# Substitutions in a nanobody against a GNAT acetyltransferase

The target is a GNAT family acetyltransferase from Cyanophyceae: MQVTLASLEDLDEVSRLFDQYRVFYNQSSDLDAATKFLQERFQNQDSTVLIARDCDRVVGFTQLYPSFSSVSMKRVWILNDLFVDALYRKQGIAKLLMNAAEQSDLF

The starting nanobody, numbered sequentially along its chain, is: QVQLVESGGGLVQSGDSLRLSCTASGRTSDFYSMGWYRQAPGKRRELVADIFIDDYIDYADSVKGRFTISRDNTKDTVYLQMNSLKPEDTAVYYCNARDPNSREDYWGKGTQVTVSS

Predicted complex (target, then binder):
Amino acid sequence: MQVTLASLEDLDEVSRLFDQYRVFYNQSSDLDAATKFLQERFQNQDSTVLIARDCDRVVGFTQLYPSFSSVSMKRVWILNDLFVDALYRKQGIAKLLMNAAEQSDLF
Amino acid sequence: QVQLVESGGGLVQSGDSLRLSCTASGRTSDFYSMGWYRQAPGKRRELVADIFIDDYIDYADSVKGRFTISRDNTKDTVYLQMNSLKPEDTAVYYCNARDPNSREDYWGKGTQVTVSS
């Protein structure tokens, strides 16, 4: 199982999970809106998405939003979203995604 | 603000059991993980048990088979059932939580567990 940076090539699979994530948090399913939102994030480069894959299937993601620290005068990244496919729970995927985000040179 | 409050510590004999609990208040989203760390005098704080938002559980090797972490349905409270306690389990036990909007962990004030021979 691997964690990688997502790109536009991953858009459809990430959008599927993002829609499920929103439904888990009591929003209505709207795959087209989820896809458009994420496409804009990728095209504008105003988020970073890490994905976990089991073979060819995307099974989890985390999305980081850029922010700034005024005190340190540096860009920082906020881990804003994390979701694991319900069929792949209890396998340490959330831990893997969190560790990858923390150990990344995203800054 | 998020607060973590531990309870259940105390003085026990070797071989006894204790159950710790930690209750969170003031959170605005689900924690990505909740768990327990411990620190004995003169030692570094070490992981004991951690339960993640996807229900994965991670135990330190030294406690596997003796300790069990669980949480309630609301995910506000985690428990640590400590069986077959040994003097080397003597430490302050800290509740830990990580949330999505913080780069820093949340910590409780700790509860003392003392195991006498």

All structures and binding changes here are computed predictions, not measurements.

## Phe52Trp

The binder's Phe52, in CDR2, rests against target Lys95 and Met98. Does Phe52Trp compromise predicted binding relative to the starting design? No, it improves it, and this mutant becomes the current lead. Tryptophan keeps both neighbours and adds target Ala94, so its larger ring probably covers more of this helix.

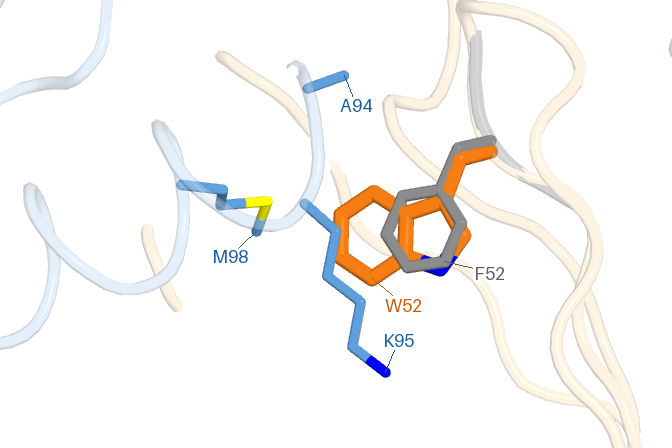
Phe52Trp, with the old side chain gray, the new one orange, and target Ala94, Lys95 and Met98 blue. The close-ups each come from a single predicted structure, whose polar contacts are dashed; some don't hold up in repeat predictions, and the text doesn't count them.

## Ile53Ser

Next door, the backbone of binder Ile53 hydrogen-bonds to target Arg89. Does Ile53Ser tighten or loosen the modelled complex? It loosens it. That bond survives, and binder Tyr32 even gains one to the backbone of target Leu79, so the contacts leave the loss unexplained.

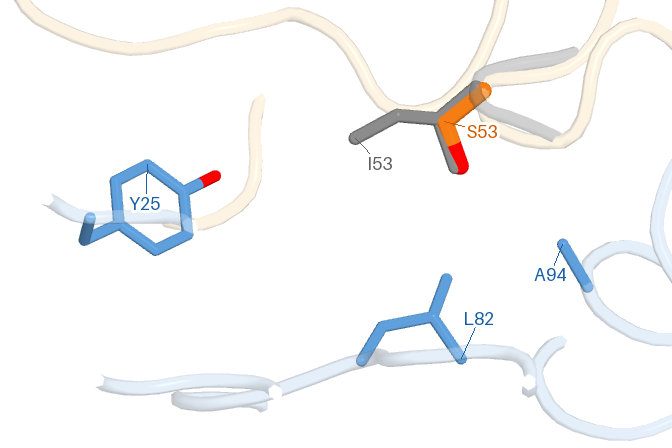
Ile53Ser near target Tyr25, Leu82 and Ala94.

## Asp54His

In CDR2, binder Asp54 touches target Val84, Arg89 and Ala94, pairs backbone to backbone with Lys90, and hydrogen-bonds to the backbone of Ile93 and Ala94. Does Asp54His undermine the current lead's predicted binding?

Yes, severely. Histidine lies against target Phe24, Phe83, Val84 and Arg89 without those hydrogen bonds. Binder Asp50 gains a salt bridge to target Lys95, while binder Asp30 loses its bond to target Tyr25. A small carboxylate suits the exposed backbone amides at the start of a helix, and histidine probably cannot take over that role.

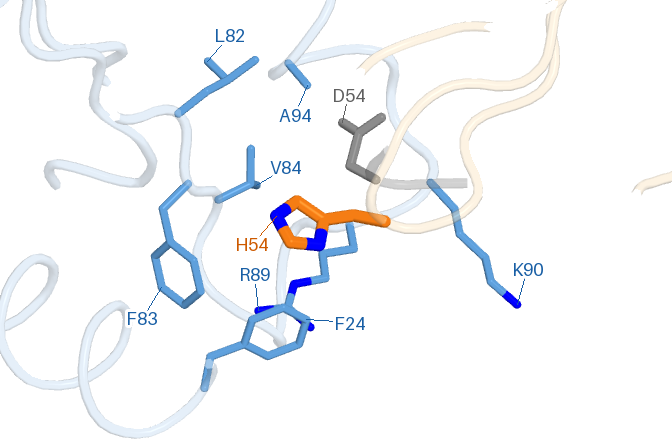
Asp54His among target residues including Phe24, Phe83, Val84 and Arg89.

## Asp54Glu, Asp55Gln and Pro100Tyr

Binder Asp54 holds that stretch of backbone, Asp55 leans on target Lys90, and Pro100 in CDR3 grazes target Leu79. Do Asp54Glu, Asp55Gln and Pro100Tyr together compromise predicted binding?

Yes, greatly. Yet glutamate bonds to the backbone of target Lys90, Gly92, Ile93 and Ala94, glutamine keeps Lys90, and tyrosine meets Leu79 and Leu82. Binder Asp50 and Arg103 gain target Lys95 and Val76, respectively, while binder Asp30 loses its bond to target Tyr25. These contacts do not explain so large a drop, and no substitution can be blamed alone.

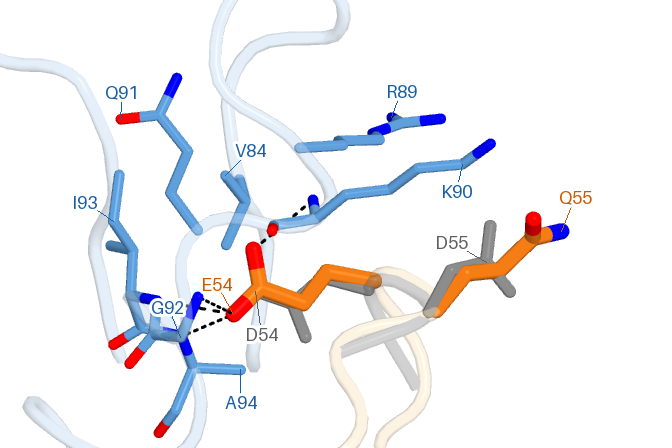
Asp54Glu and Asp55Gln beside target Val84 and Arg89 through Ala94.

## Pro100Thr

Binder Pro100 only brushes target Leu79. In the model, does Pro100Thr tighten or loosen the complex? Neither; it fares about the same, and the current lead stays. Threonine also just skims Leu79, perhaps being too short to do more, although binder Arg103 gains contact with target Phe107.

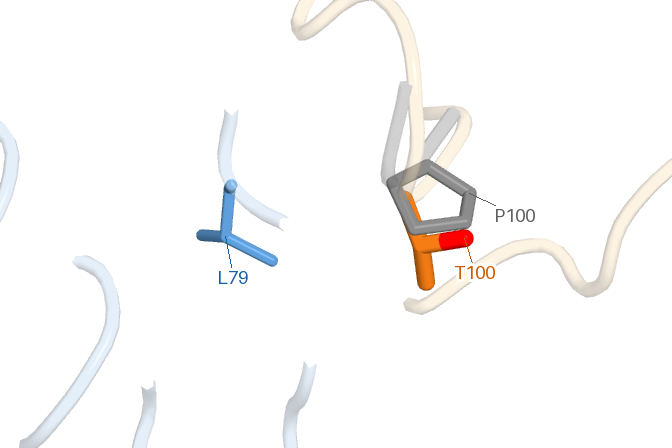
Pro100Thr next to target Leu79.

## Tyr56Thr

The binder's Tyr56, in CDR2, lies along the target loop of Lys90, Gln91 and Gly92. Does Tyr56Thr undermine the predicted fit? Yes, it does. Threonine touches Lys90 and Gly92 and hydrogen-bonds to the backbone of Gln91 and Gly92, but those bonds apparently cannot replace a broad aromatic surface.

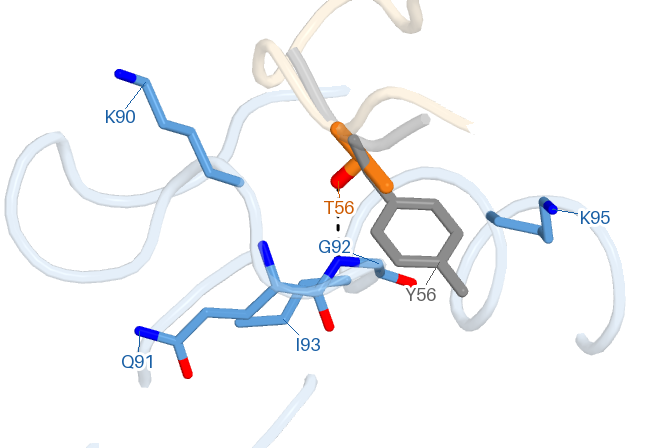
Tyr56Thr beside target Lys90 through Ile93, and Lys95.

## Asp55Thr

Binder Asp55 sits against target Lys90. Does Asp55Thr compromise expected binding relative to the current lead? Yes, by a wide margin. Threonine still touches Lys90, so the contacts alone give no reason. A plausible inference is that negative charge matters beside the target's positively charged Arg89 and Lys90.

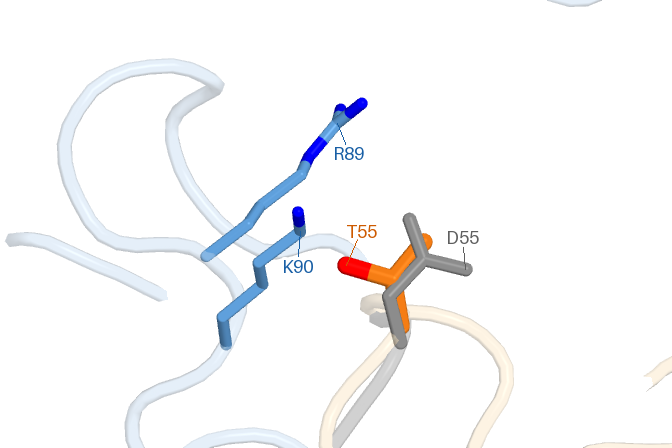
Asp55Thr with target Arg89 and Lys90.

## Asp54Ser

Binder Asp54 bonds to the target backbone at Lys90, Ile93 and Ala94. Does Asp54Ser tighten or loosen the computed complex? It loosens it drastically. The model cannot place this mutant reliably, so there are no new contacts to interpret. Serine, shorter and uncharged, probably cannot sustain aspartate's hydrogen bonds.

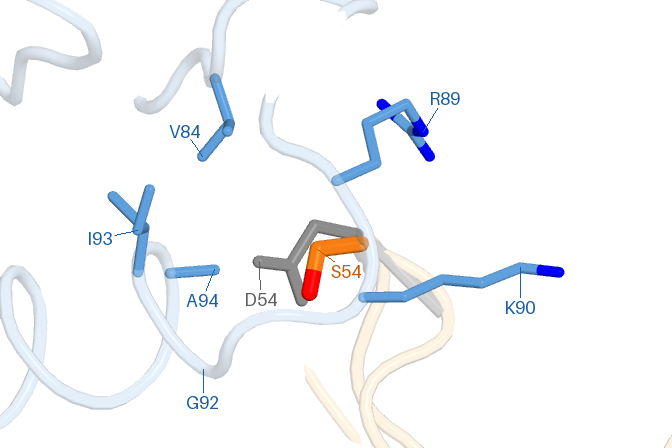
Asp54Ser laid onto the earlier design's pose, near target Val84, Arg89, Lys90, Ile93 and Ala94.

## Pro100Leu

Binder Pro100 makes only glancing contact with target Leu79. Does Pro100Leu undermine what the current lead does well in the model? No, it builds on it, and this mutant takes over as the current lead.

Leucine settles against target Leu79 and Leu82. Binder Ile53 also gains target Leu82, and binder Arg103 reaches target Leu79 and bonds to the backbone of Trp77. Leucine seems to fill a hydrophobic patch that proline and threonine scarcely reach. Tyrosine reaches it too, but the accompanying substitutions obscure its effect.

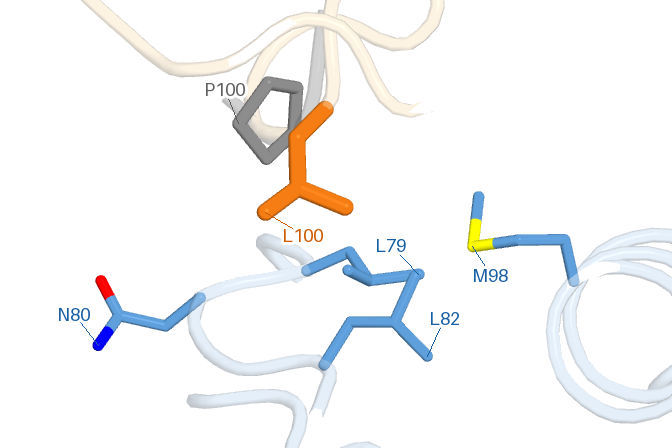
Pro100Leu with target Leu79, Asn80, Leu82 and Met98.

## Ile57Leu

Binder Ile57, in CDR2, has no lasting contact with the target. Does Ile57Leu compromise predicted binding? No, it roughly matches the current lead, which stays. Leucine finds no partner either, which probably explains why so little changes.

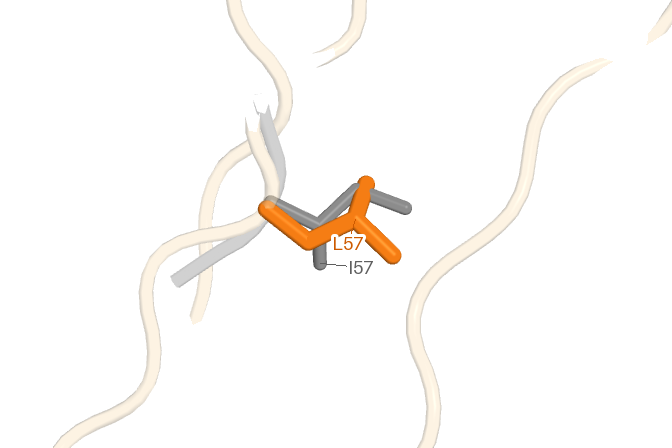
Ile57Leu, with no target residue close enough to draw.

## Asp99Val

Binder Asp99, in CDR3, also lacks a consistent target partner. Does Asp99Val tighten or loosen the modelled complex? Neither to any clear degree, and it is not adopted here. Valine makes no stable contact. Binder Asp54 loses touch with target Arg89, and binder Asn101 loses its bond to target Leu79, apparently at little cost.

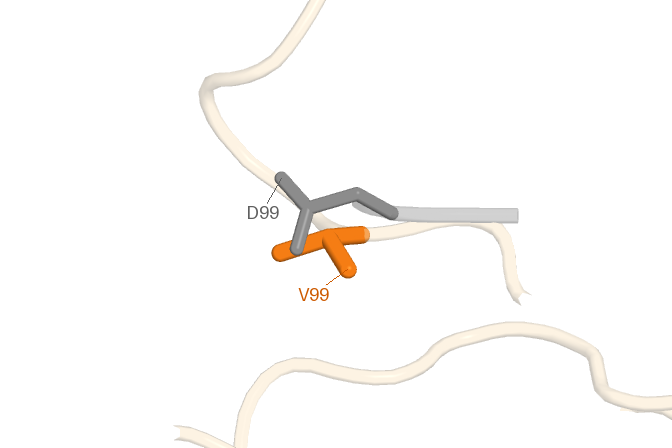
Asp99Val, with no target residue near enough to show.

## Trp52Phe

Binder Trp52 covers target Ala94, Lys95 and Met98. Does the reversal Trp52Phe undermine predicted binding? Yes, it does. Phenylalanine retains only Lys95, and binder Asp54 loses its contact with target Arg89 and its bond to Ile93. The larger ring may therefore steady CDR2 as well as cover the helix.

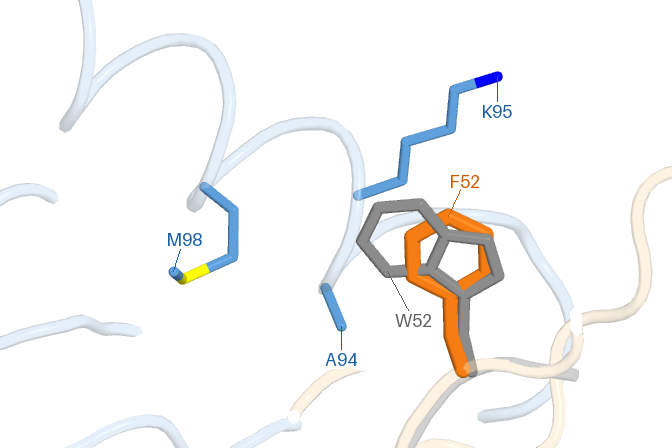
Trp52Phe beside target Ala94, Lys95 and Met98.

## Asp30Glu, Asp54Trp and Asn101Asp

Binder Asp30, in CDR1, hydrogen-bonds to target Tyr25; binder Asp54 holds the start of the target helix; and binder Asn101, in CDR3, bonds to the backbone of target Leu79. Do Asp30Glu, Asp54Trp and Asn101Asp compromise predicted binding?

Yes, severely, and no trustworthy arrangement of the complex emerges. Bulky tryptophan is a reasonable suspect, given the other mutants at position 54, but the three effects cannot be separated.

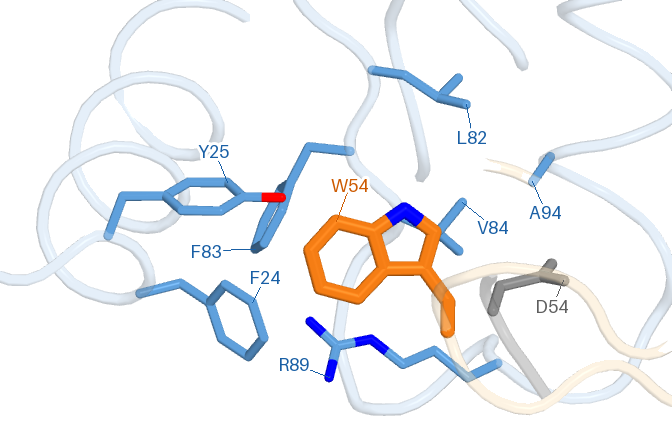
Asp54Trp with target residues including Phe24, Tyr25, Val84, Arg89 and Ala94.

## Tyr32Asn

The binder's Tyr32, in CDR1, rests on target Met98. In the model, does Tyr32Asn tighten or loosen the complex? It loosens it greatly. Asparagine still touches Met98, and binder Asn101 gains a bond between its backbone and that of target Leu79, so the contacts do not account for the drop. Perhaps a small polar amide shields this hydrophobic surface poorly.

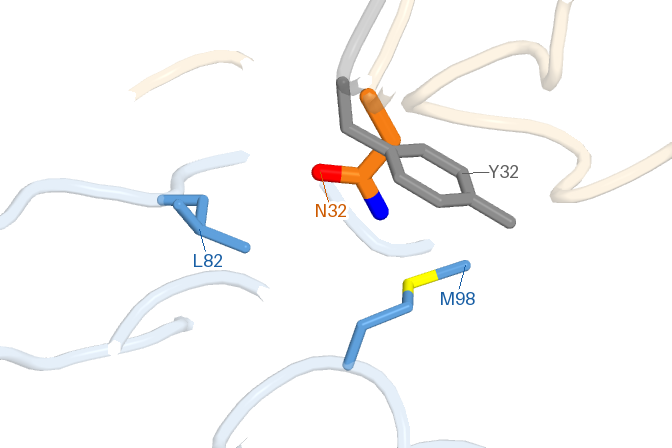
Tyr32Asn near target Leu82 and Met98.

## Ile53Ser alongside Leu100

In the current lead, binder Ile53 now lies against target Leu82. Does Ile53Ser undermine predicted binding in this setting? No, it keeps pace, though it is not retained. Serine only grazes target Leu82 and Ala94, and binder Arg103 loses its hold on target Trp77 and Met98. Since the same substitution hurts the earlier design, its cost seems to depend on the surrounding residues.

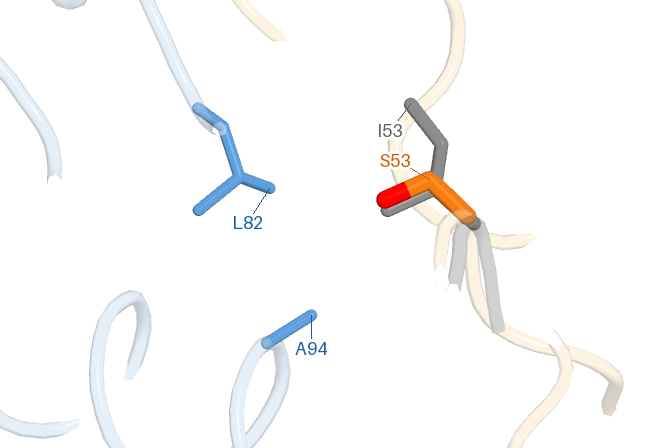
Ile53Ser beside target Leu82 and Ala94.

## Asp30Asn, Tyr56Phe and Asp58Tyr

Binder Asp30 bonds to target Tyr25, binder Tyr56 covers target Lys90 through Gly92, and Asp58 in CDR2 forms a salt bridge with target Lys95. Do Asp30Asn, Tyr56Phe and Asp58Tyr compromise expected binding?

Yes, they do. Phenylalanine keeps the loop contacts, but asparagine merely brushes Tyr25 and the new tyrosine has no regular partner. Binder Arg103 also lets go of target Trp77 and Met98. The lost polar interactions are a likely cause, though no substitution is tested alone.

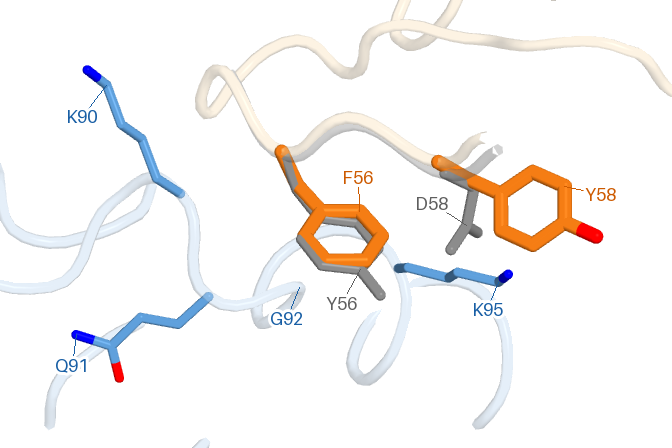
Tyr56Phe and Asp58Tyr with target Lys90, Gln91, Gly92 and Lys95.

## Ser33Leu

Binder Ser33, in CDR1, makes no persistent target contact. Does Ser33Leu tighten or loosen the computed complex? Neither; it is about unchanged, and serine stays. Leucine does not engage the target either, suggesting that extra hydrophobic bulk has nothing to work on here.

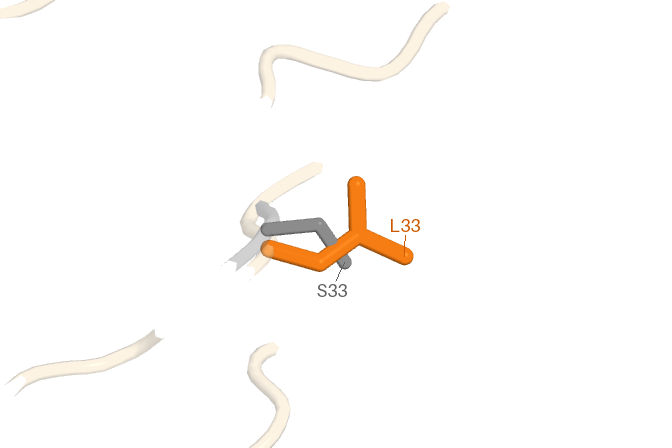
Ser33Leu, with no target residue within drawing range.

## Tyr56Gly

Binder Tyr56 spans target Lys90, Gln91 and Gly92. Does Tyr56Gly undermine the current lead's predicted grip? Yes, it weakens it. Glycine hardly reaches Lys90 and Gly92, and binder Asp54 loses contact with target Arg89. As with threonine, the missing ring is the likely cause.

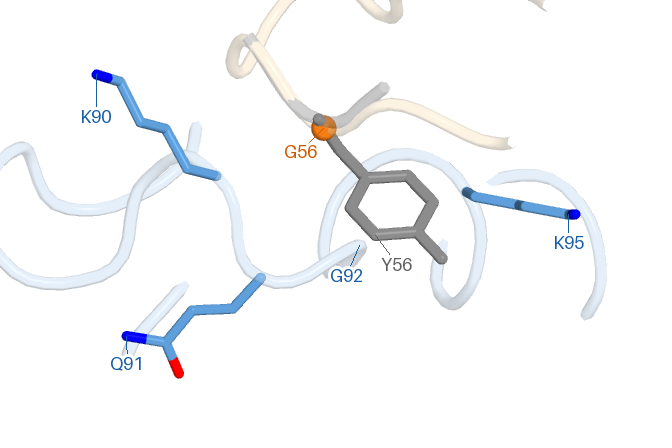
Tyr56Gly near target Lys90, Gln91, Gly92 and Lys95.

## Asp99Val, Asn101Gly and Ser102Phe

In the binder's CDR3, Asp99 and Ser102 have no stable target partners, while Asn101 bonds to the backbone of target Leu79. Do Asp99Val, Asn101Gly and Ser102Phe compromise predicted binding?

No, they improve it, and all three enter the current lead. Glycine pairs backbone to backbone with target Leu79, and phenylalanine lies against Val76 and Ile78 on the same strand. Binder Tyr32 gains target Leu82, while binder Asp30, Leu100 and Arg103 lose target Tyr25, Leu82 and Met98, respectively. Asp99Val alone is about neutral, so the gain probably involves the other two, whose shares remain unknown.

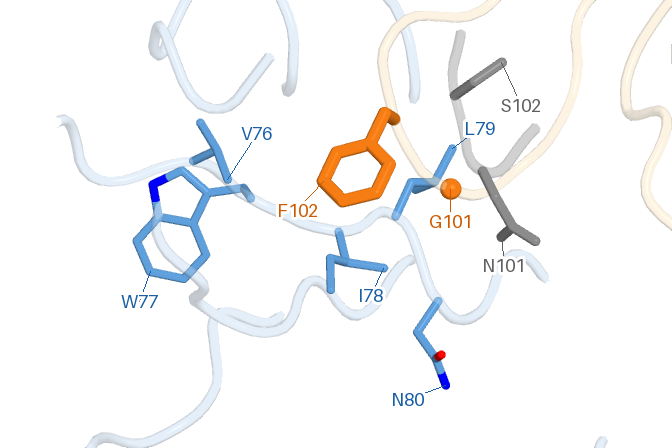
Asn101Gly and Ser102Phe along target Val76 through Asn80.

## What the target asks of a binder

The best design overall carries Phe52Trp, Asp99Val, Pro100Leu, Asn101Gly and Ser102Phe. It is predicted to bind far better than the starting nanobody, through a confidently modelled interface.

Its sequence is: QVQLVESGGGLVQSGDSLRLSCTASGRTSDFYSMGWYRQAPGKRRELVADIWIDDYIDYADSVKGRFTISRDNTKDTVYLQMNSLKPEDTAVYYCNARVLGFREDYWGKGTQVTVSS

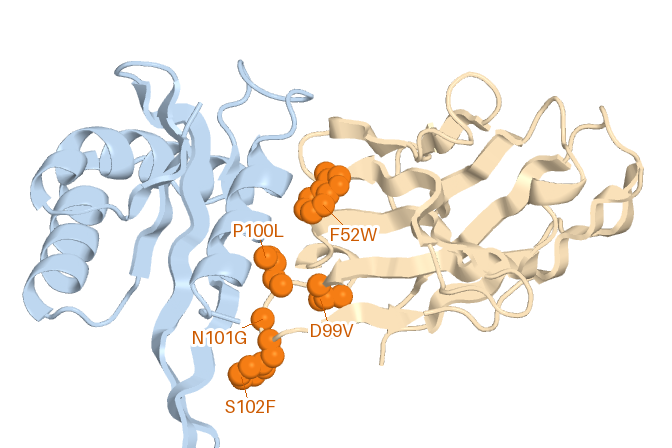
The whole final complex, with the target pale blue, the binder pale orange and side chains that differ from the start as orange spheres.

The predictions favor a binder whose CDR2 is anchored by Asp54, bonded to the backbone where the target's Lys90 loop enters a helix. They also favor binder Asp55 near target Arg89 and Lys90 and, less certainly, binder Asp58 opposite target Lys95. Around these acids they prefer broad rings: binder Trp52 on the helix, Tyr56 along the loop and Tyr32 over target Met98.

In CDR3, the predictions favor leucine at position 100 against target Leu79 and, taken together, binder Gly101 and Phe102 for backbone pairing and hydrophobic cover along the target strand. The substitutions tried at binder positions 33, 57 and 99 matter little alone, and serine at 53 offers no advantage over isoleucine.

What the predictions argue against is replacing the binder's Asp54, removing the charge at 55, or shrinking the aromatic side chains at 32, 52 and 56, even when a replacement appears to add hydrogen bonds.